The target is a YCII-related domain-containing protein from core chlorophytes, possibly a single domain of it.

Target sequence: MASAAAAPPPTKYFLLEYKYVPDILEKRGPFRAAHIEGAKKQAEAGKMVLGGAFGESPEGALFVFRDTTAEEVEKFVQADPYVQNGLVPSWKIKPYAVVVGPHA

Starting nanobody, numbered sequentially along the chain: QVQLQESGGGLVQAGGSLRLSCAASEHPSSSYLLGWFRQAPGKEREFVAAIFVSSGNAYYADSVKGRFTISRDNAKRTQYLQMSSLKPEDTAVYYCAATRVTGGGWTVEGWSYWGQGTQVTVSS

Modelled complex:
């Protein structure tokens, strides 16, 4: 029988997507340093592959977590001063299957 | 599957207080966000308040800050909305809601479980 035990277990990834308020650039100032520091700690721990804003305004943010659980990403959301202070009217956490690229 | 049931709505004079209750069919886990929304006649359902089960941190719409308090009693599987200094503008059907933190926020589309609503009418 071909054994899947010879292959390492797949790395678990999660996407965290934020939707920002339309006036995020006007409002984020008091919270931005702590927000970025929280993301940097995740990256330094090997838990965040990418984190960035998207869209022209920007519209939102996308964070790619790895080697973690949905519950740990939930803790990141709850601790984020952007969420705590109303800058993120909605967010989603989704499992993410990486099939191509240097992280596959 | 969480089922939610509100109670405590009614008629109250402006300046008065009410406490709404919402019983859940199951204990919400620490990965839940609990909340209240309201819908006035002819308007869209709007966010009122939310609380994270894990931390107890609460968030409020600007229109109710300082007047409303969301809380929970996990032993009784119940969340509450204490409403004070009520205004005629607070007249609405109030809905309790719950969702996993995996998809949350202050708009209706992030919420998975809803009660049937309880009417609050604030007379002038």

All structures and binding outcomes here were estimated by computation, and none has been measured.

The first mutant, Thr102Asn/Gly105Arg, was far less likely to bind than the starting nanobody, by the model. In CDR3, Thr102 had lain against the target's strand residue Ile93 and hydrogen-bonded to it backbone to backbone, while Gly105 grazed target Pro89, Ser90 and Trp91. The mutant could not be placed reliably, and neither change could be blamed alone.

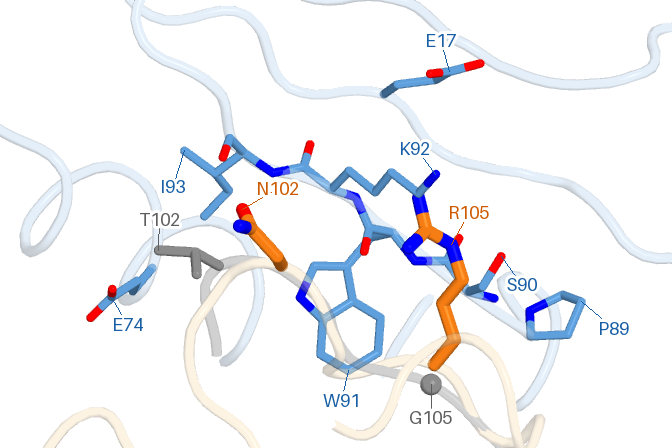
Thr102Asn/Gly105Arg laid onto the earlier pose near target Pro89, Trp91 and Ile93, with old side chains gray, new ones orange and target residues blue. Throughout, dashed lines are the polar contacts of just the one model drawn; the text follows the consensus of the predictions, so the two can differ.

Phe52Ile/Ser55Asn, in CDR2, brought a large predicted loss. Phe52 had rested on the target's Gln78 and Trp91, with Ser55 just reaching Gln78. No dependable pose emerged. Losing the flat aromatic surface may have mattered, although the two changes were not separated.

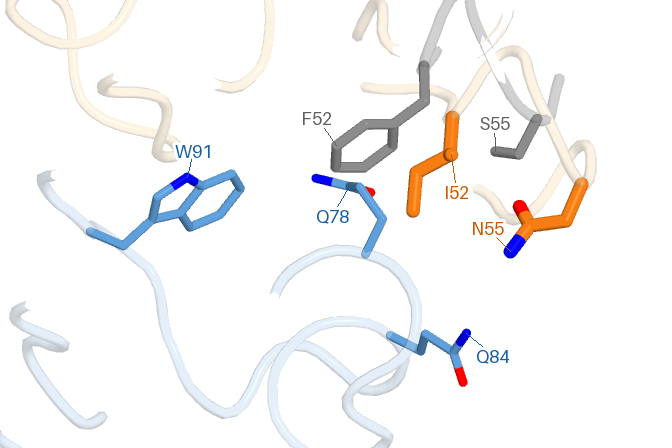
Phe52Ile/Ser55Asn with target Gln78, Gln84 and Trp91.

Ser31Tyr/Leu33Phe was strongly disfavored by the calculation. These CDR1 changes put rings where Ser31 had skimmed target Glu74 and Leu33 had fitted against target Trp91. Crowding was a plausible cause, but the modelled complex was too uncertain to show it.

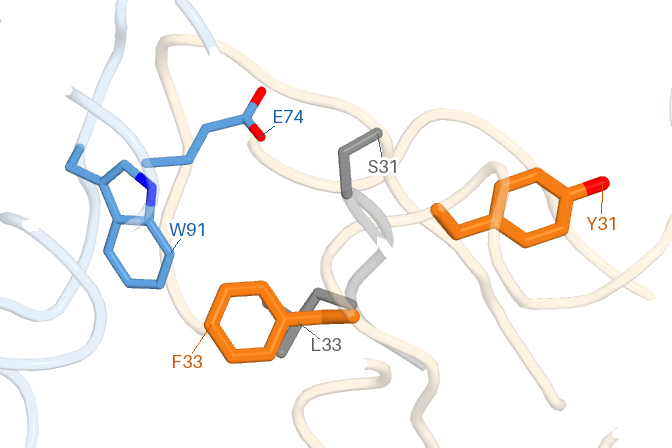
Ser31Tyr/Leu33Phe laid onto the earlier pose beside target Glu74 and Trp91.

With Ser54Lys/Gly104Ile, predicted binding was sharply reduced, and no clear binding mode remained. Ser54 in CDR2 had hydrogen-bonded to target Gln78, and Gly104 in CDR3 had paired its backbone with that of target Trp91. Both small residues had given way to much larger ones.

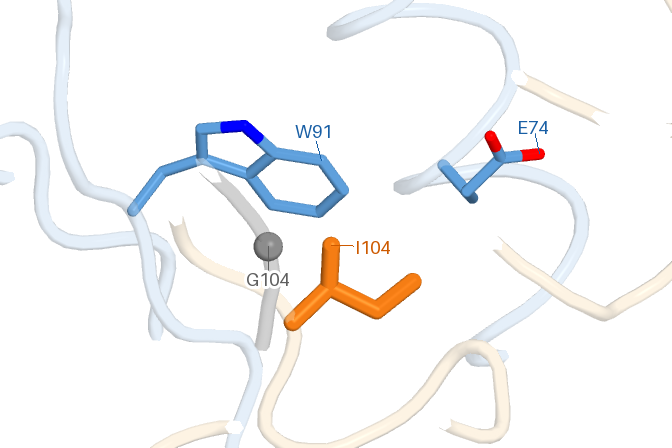
Gly104Ile with target Glu74 and Trp91.

Tyr59His/Thr107Trp left predicted binding about unchanged. In CDR2, Tyr59's contact with target Gln84 became a hydrogen bond from histidine to that residue's backbone. In CDR3, Thr107 had only brushed target Pro89 and Ser90, whereas tryptophan lay against Lys19 and Pro89 and made a backbone hydrogen bond with Pro89. The new contacts yielded no net benefit, so the starting design remained the incumbent.

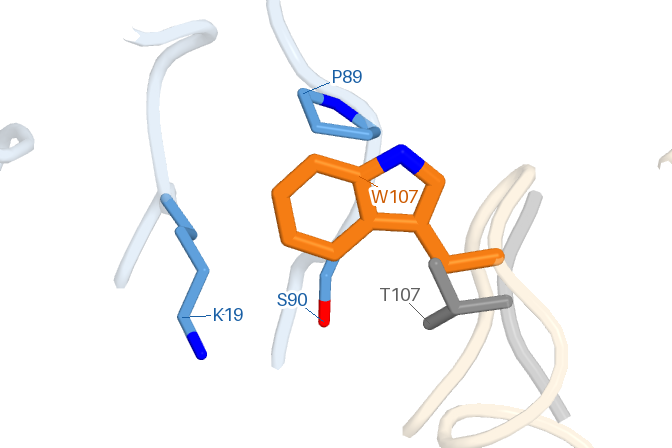
Thr107Trp with target Lys19, Pro89 and Ser90.

Val101Thr outperformed the incumbent in silico and replaced it. This CDR3 valine had leaned on the target's helical Glu74 and made a backbone hydrogen bond to Trp91; threonine only grazed target Ala70 and Ile93. Binder Tyr32 gained contact with Glu74, while binder Thr102 stopped nestling against Ile93. A hydroxyl may suit this acidic neighborhood better than a methyl, but the contacts did not explain the gain.

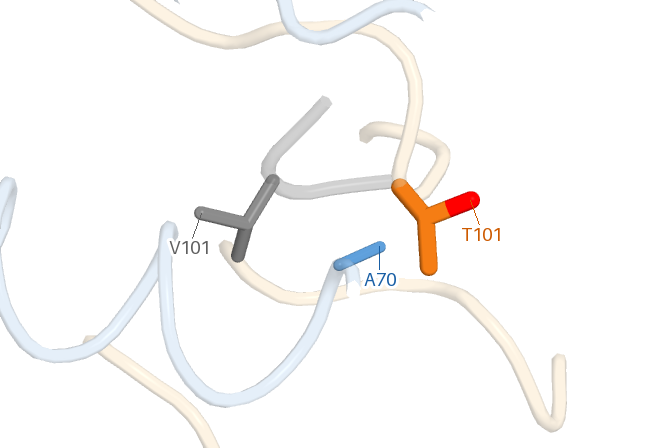
Val101Thr near target Ala70, with the old binder laid onto the new pose.

Ser54Ala produced a predicted loss. Removing this CDR2 hydroxyl removed its hydrogen bond to target Gln78, leaving alanine in only faint contact. That polar link probably helped hold the loop against the helix in this design.

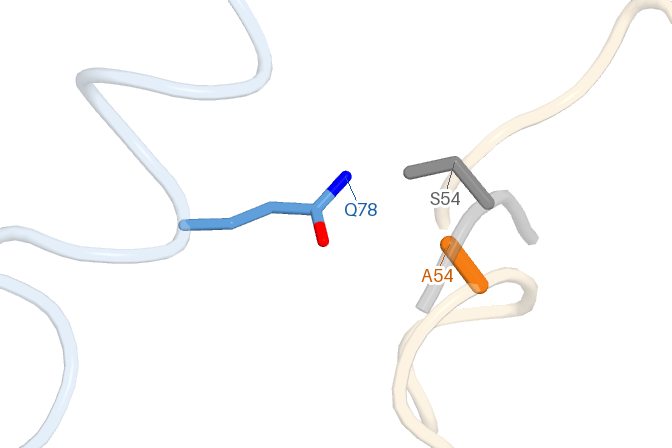
Ser54Ala beside target Gln78.

Thr107Tyr underperformed the incumbent by a wide margin in silico. Threonine had made only glancing contact with target Pro89 and Ser90, and the tyrosine mutant had no trustworthy pose. Bulk alone was a poor explanation, since tryptophan had been tolerated here, albeit alongside Tyr59His and before Val101Thr.

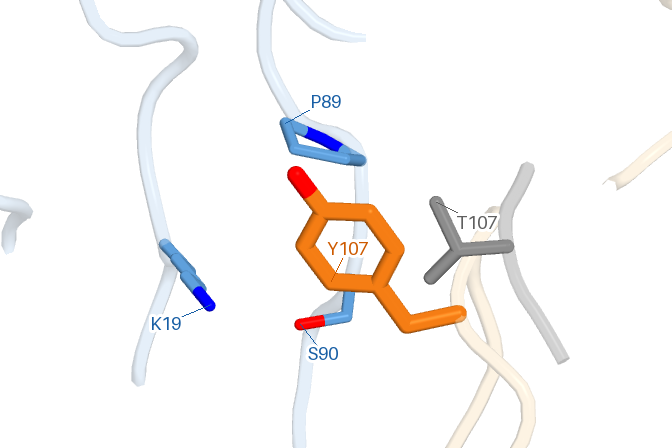
Thr107Tyr with target Lys19, Pro89 and Ser90.

Ser55His was less likely to bind, by the model. In the incumbent, this CDR2 serine had come to hydrogen-bond with target Gln78. Histidine can form such bonds too, but its larger ring may not have matched the spacing; the predicted arrangement was too doubtful to tell.

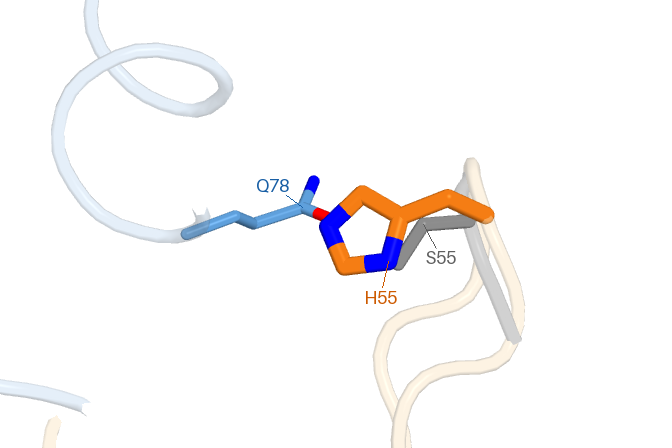
Ser55His laid onto the earlier pose beside target Gln78.

Gly104Ile, this time alone, caused a large predicted loss and left the complex poorly defined. The glycine had been hydrogen-bonded through its backbone to target Trp91. A branched side chain probably obstructed that close approach or restricted the loop's shape, and this change could have sufficed to explain the earlier Ser54Lys/Gly104Ile result.

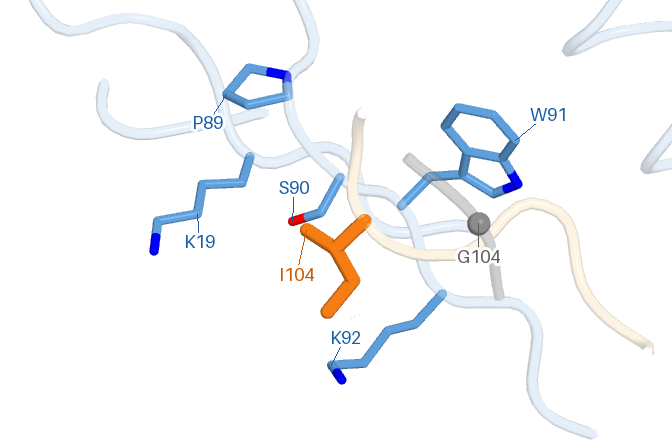
Gly104Ile laid onto the earlier pose near target Ser90, Trp91 and Lys92.

The calculation heavily disfavored Leu33Tyr/Ser54Gln. It altered both Leu33's nonpolar contact with target Trp91 and Ser54's hydrogen bond to target Gln78, and no credible pose resulted. As before, a ring at binder position 33 accompanied a steep drop, but again a second change clouded the cause.

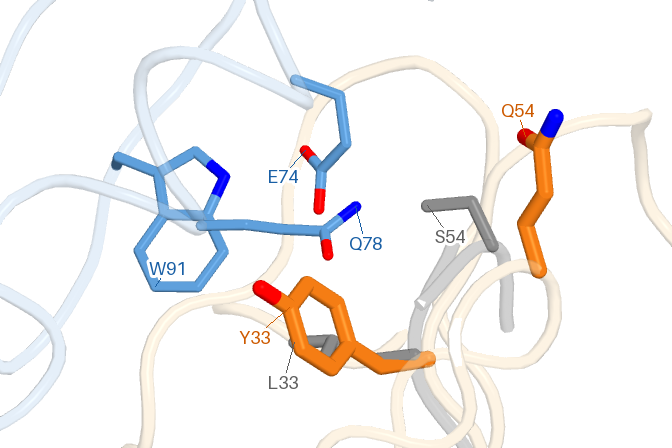
Leu33Tyr/Ser54Gln laid onto the earlier pose near target Glu74, Gln78 and Trp91.

For Thr101Pro/Gly105Arg, predicted binding was greatly reduced. Both CDR3 residues had touched the target only lightly, Thr101 at Ala70 and Ile93, and Gly105 from Pro89 to Trp91. Proline constrains the backbone and arginine needs room, so either could have distorted the loop, though the mutant's placement was unresolved.

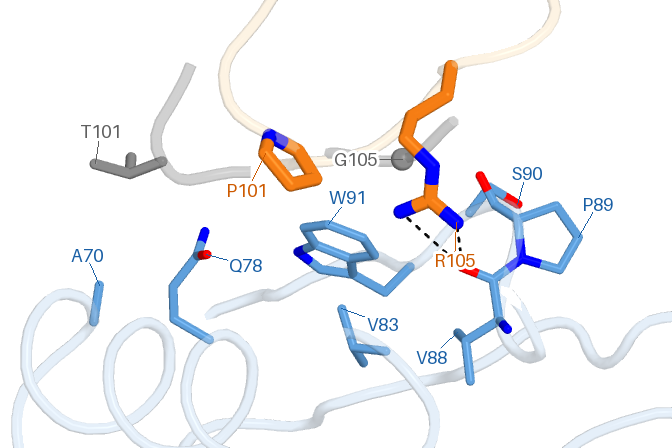
Thr101Pro/Gly105Arg with target Ala70, Pro89, Ser90 and Trp91.

Phe52Thr was much less likely to bind, by the model. In the incumbent, the CDR2 ring spanned target Glu74, Gln78 and Trp91, joining helix to strand. Small, polar threonine presumably could not cover that surface, and the mutant found no convincing position on the target.

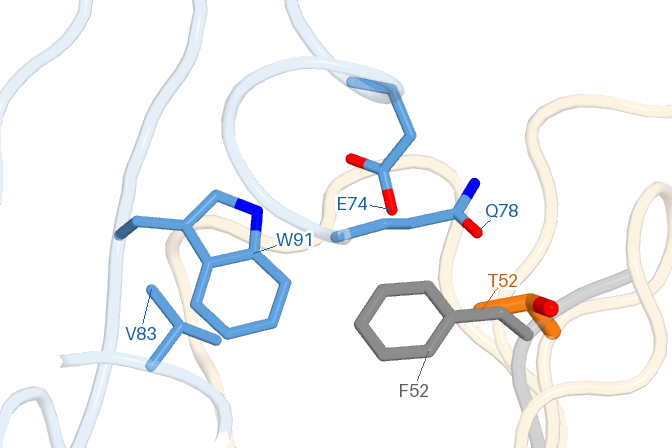
Phe52Thr laid onto the earlier pose near target Glu74, Gln78, Val83 and Trp91.

Tyr32Asp underperformed in silico, with an uncertain pose. The CDR1 tyrosine had rested against target Glu74. Aspartate gave up the ring and brought negative charge toward a helix carrying Glu71 and Glu74, making repulsion a reasonable inference.

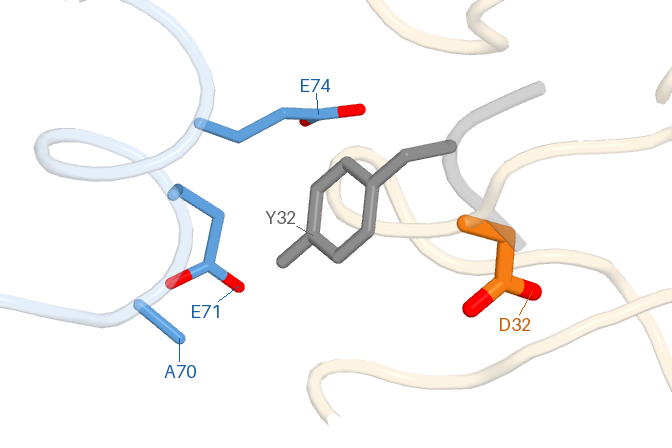
Tyr32Asp with target Ala70, Glu71 and Glu74.

Gly103Gln/Trp106Thr delivered a predicted gain and became the incumbent. In CDR3, Gln103 stayed in light contact with target Trp91 and Lys92, no longer brushing Ile93. Thr106 kept the backbone pairing with target Pro89 but gave up tryptophan's contacts with Val83 and Trp91, including a hydrogen bond to the Val83 backbone.

Elsewhere, binder Asn57 gained a hydrogen bond to the backbone of target Gln78, and binder Thr101 settled against target Glu74 and hydrogen-bonded to it, as Tyr32 and Phe52 drew away from that glutamate. The benefit may have come from this reseating, though neither change could take sole credit.

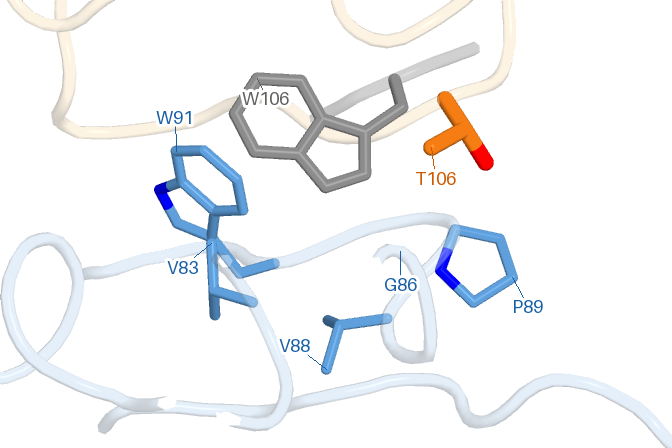
Trp106Thr with target Val83, Val88, Pro89 and Trp91.

Phe52His led to a large predicted loss. Phenylalanine now lay against target Gln78, Val83 and Trp91, and the histidine mutant could not be positioned with any assurance. Together with the threonine result, this suggested that the site needed a broad hydrophobic face, which a smaller, polar ring did not supply.

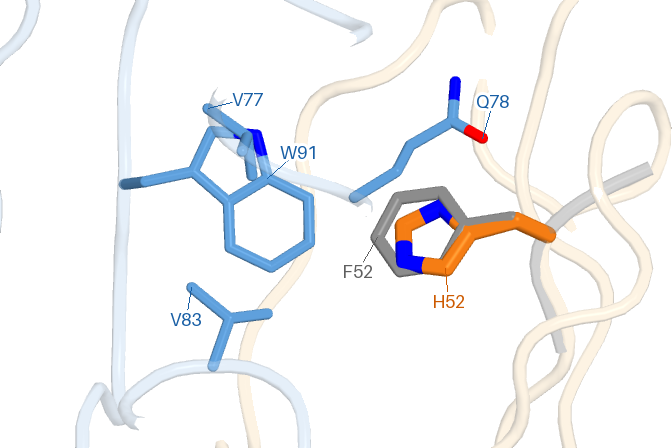
Phe52His laid onto the earlier pose near target Val77, Gln78, Val83 and Trp91.

Ser31Arg was favored by the calculation and was carried forward. Where the CDR1 serine had scarcely reached target Glu74, arginine formed a salt bridge with it and lay along Glu71. A long, positive side chain seemed well matched to this acidic helix, enough to outweigh the loss of binder Ser54's hydrogen bond to target Gln78.

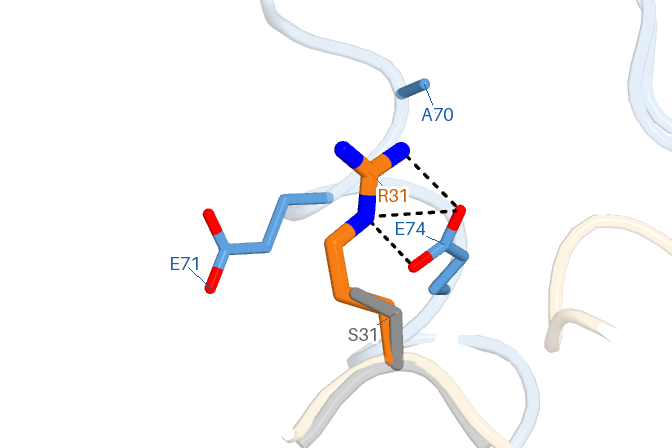
Ser31Arg with target Ala70, Glu71 and Glu74.

Thr101Ile/Thr102Tyr fell far below the incumbent in silico. Ile101 contacted target Glu71 and Glu74 but lacked threonine's hydrogen bonds to Glu74 and Trp91. Tyr102 kept the backbone pairing with target Ile93 while trading contact with Glu74 for Ala70. Binder Arg31 lost its salt bridge, Phe52 regained Glu74, and Asn57 shifted its hydrogen bond from the backbone of Gln78 to the side chain. Surrounding Glu74 with nonpolar surface in place of polar partners probably accounted for the drop.

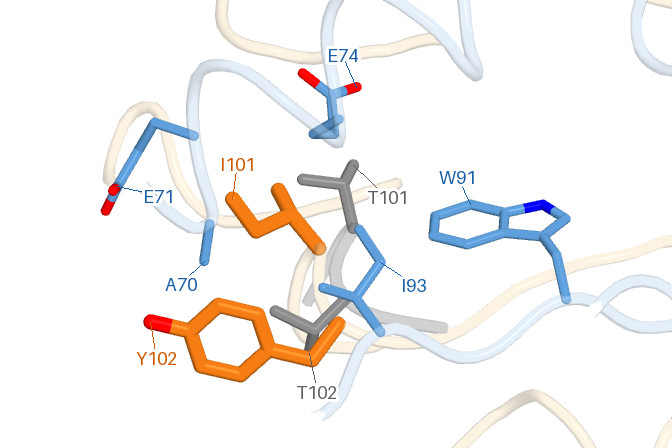
Thr101Ile/Thr102Tyr with target Ala70, Glu71, Glu74, Trp91 and Ile93.

Arg31Pro reduced predicted binding markedly. Proline touched target Glu74 but offered no salt bridge and did not reach Glu71. Binder Thr101 also lost its hold on Glu74, and Asn57 its bond to the Gln78 backbone. Phe52's renewed contact with Glu74 and Ser54's restored bond to Gln78 did not compensate, supporting the inference that positive charge mattered here.

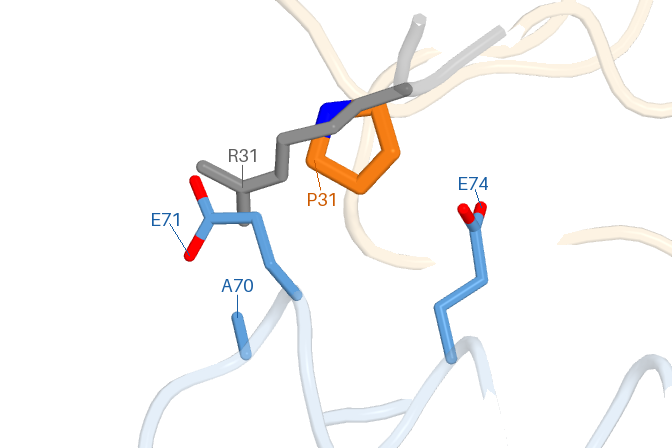
Arg31Pro with target Ala70, Glu71 and Glu74.

The best design overall carried Ser31Arg/Val101Thr/Gly103Gln/Trp106Thr. It was far more likely to bind than the starting nanobody, by the model, and its interface was predicted with confidence.

Final sequence: QVQLQESGGGLVQAGGSLRLSCAASEHPSSRYLLGWFRQAPGKEREFVAAIFVSSGNAYYADSVKGRFTISRDNAKRTQYLQMSSLKPEDTAVYYCAATRTTQGGTTVEGWSYWGQGTQVTVSS

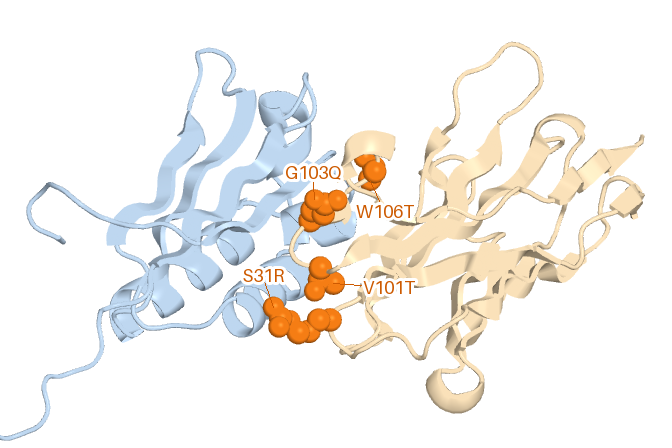
The whole final complex, with the target pale blue, the binder pale orange and side chains that differ from the start as orange spheres.

On the target's acidic helix, the predictions favored positive charge and hydrogen-bond donors: binder Arg31 for Glu71 and Glu74, and Thr101 for Glu74. They disfavored aspartate at binder position 32 and proline at 31. Target Gln78 was best served by small polar residues in CDR2, with Ser55 and Asn57 bonding to it in the final design. Ser54 was preferred to alanine, although its bond did not persist.

Around target Trp91, the calculations favored hydrophobic cover from binder Phe52, which also reached Gln78 and Val83, and from Leu33. Every replacement tried at position 52 was disfavored, as were the double mutants with a ring at 33. Binder Tyr59 added contact with target Gln84.

Along the target's Pro89 to Ile93 stretch, the favored design relied on CDR3 backbone hydrogen bonds: Thr102 with Ile93, Thr101 and Gly104 with Trp91, and Thr106 and Thr107 with Pro89. Binder Gln103 rested on Lys92, and binder Glu109 bonded to Ser90. Tryptophan was dispensable at 106, at least alongside Gln103. The predictions favored keeping glycine at 104 and avoiding tyrosine at 107 and, less certainly, arginine at 105, which was only tried in pairs. Overall, they favored preserving this close backbone fit and the hydrophobic center while giving Glu74 charged and polar partners.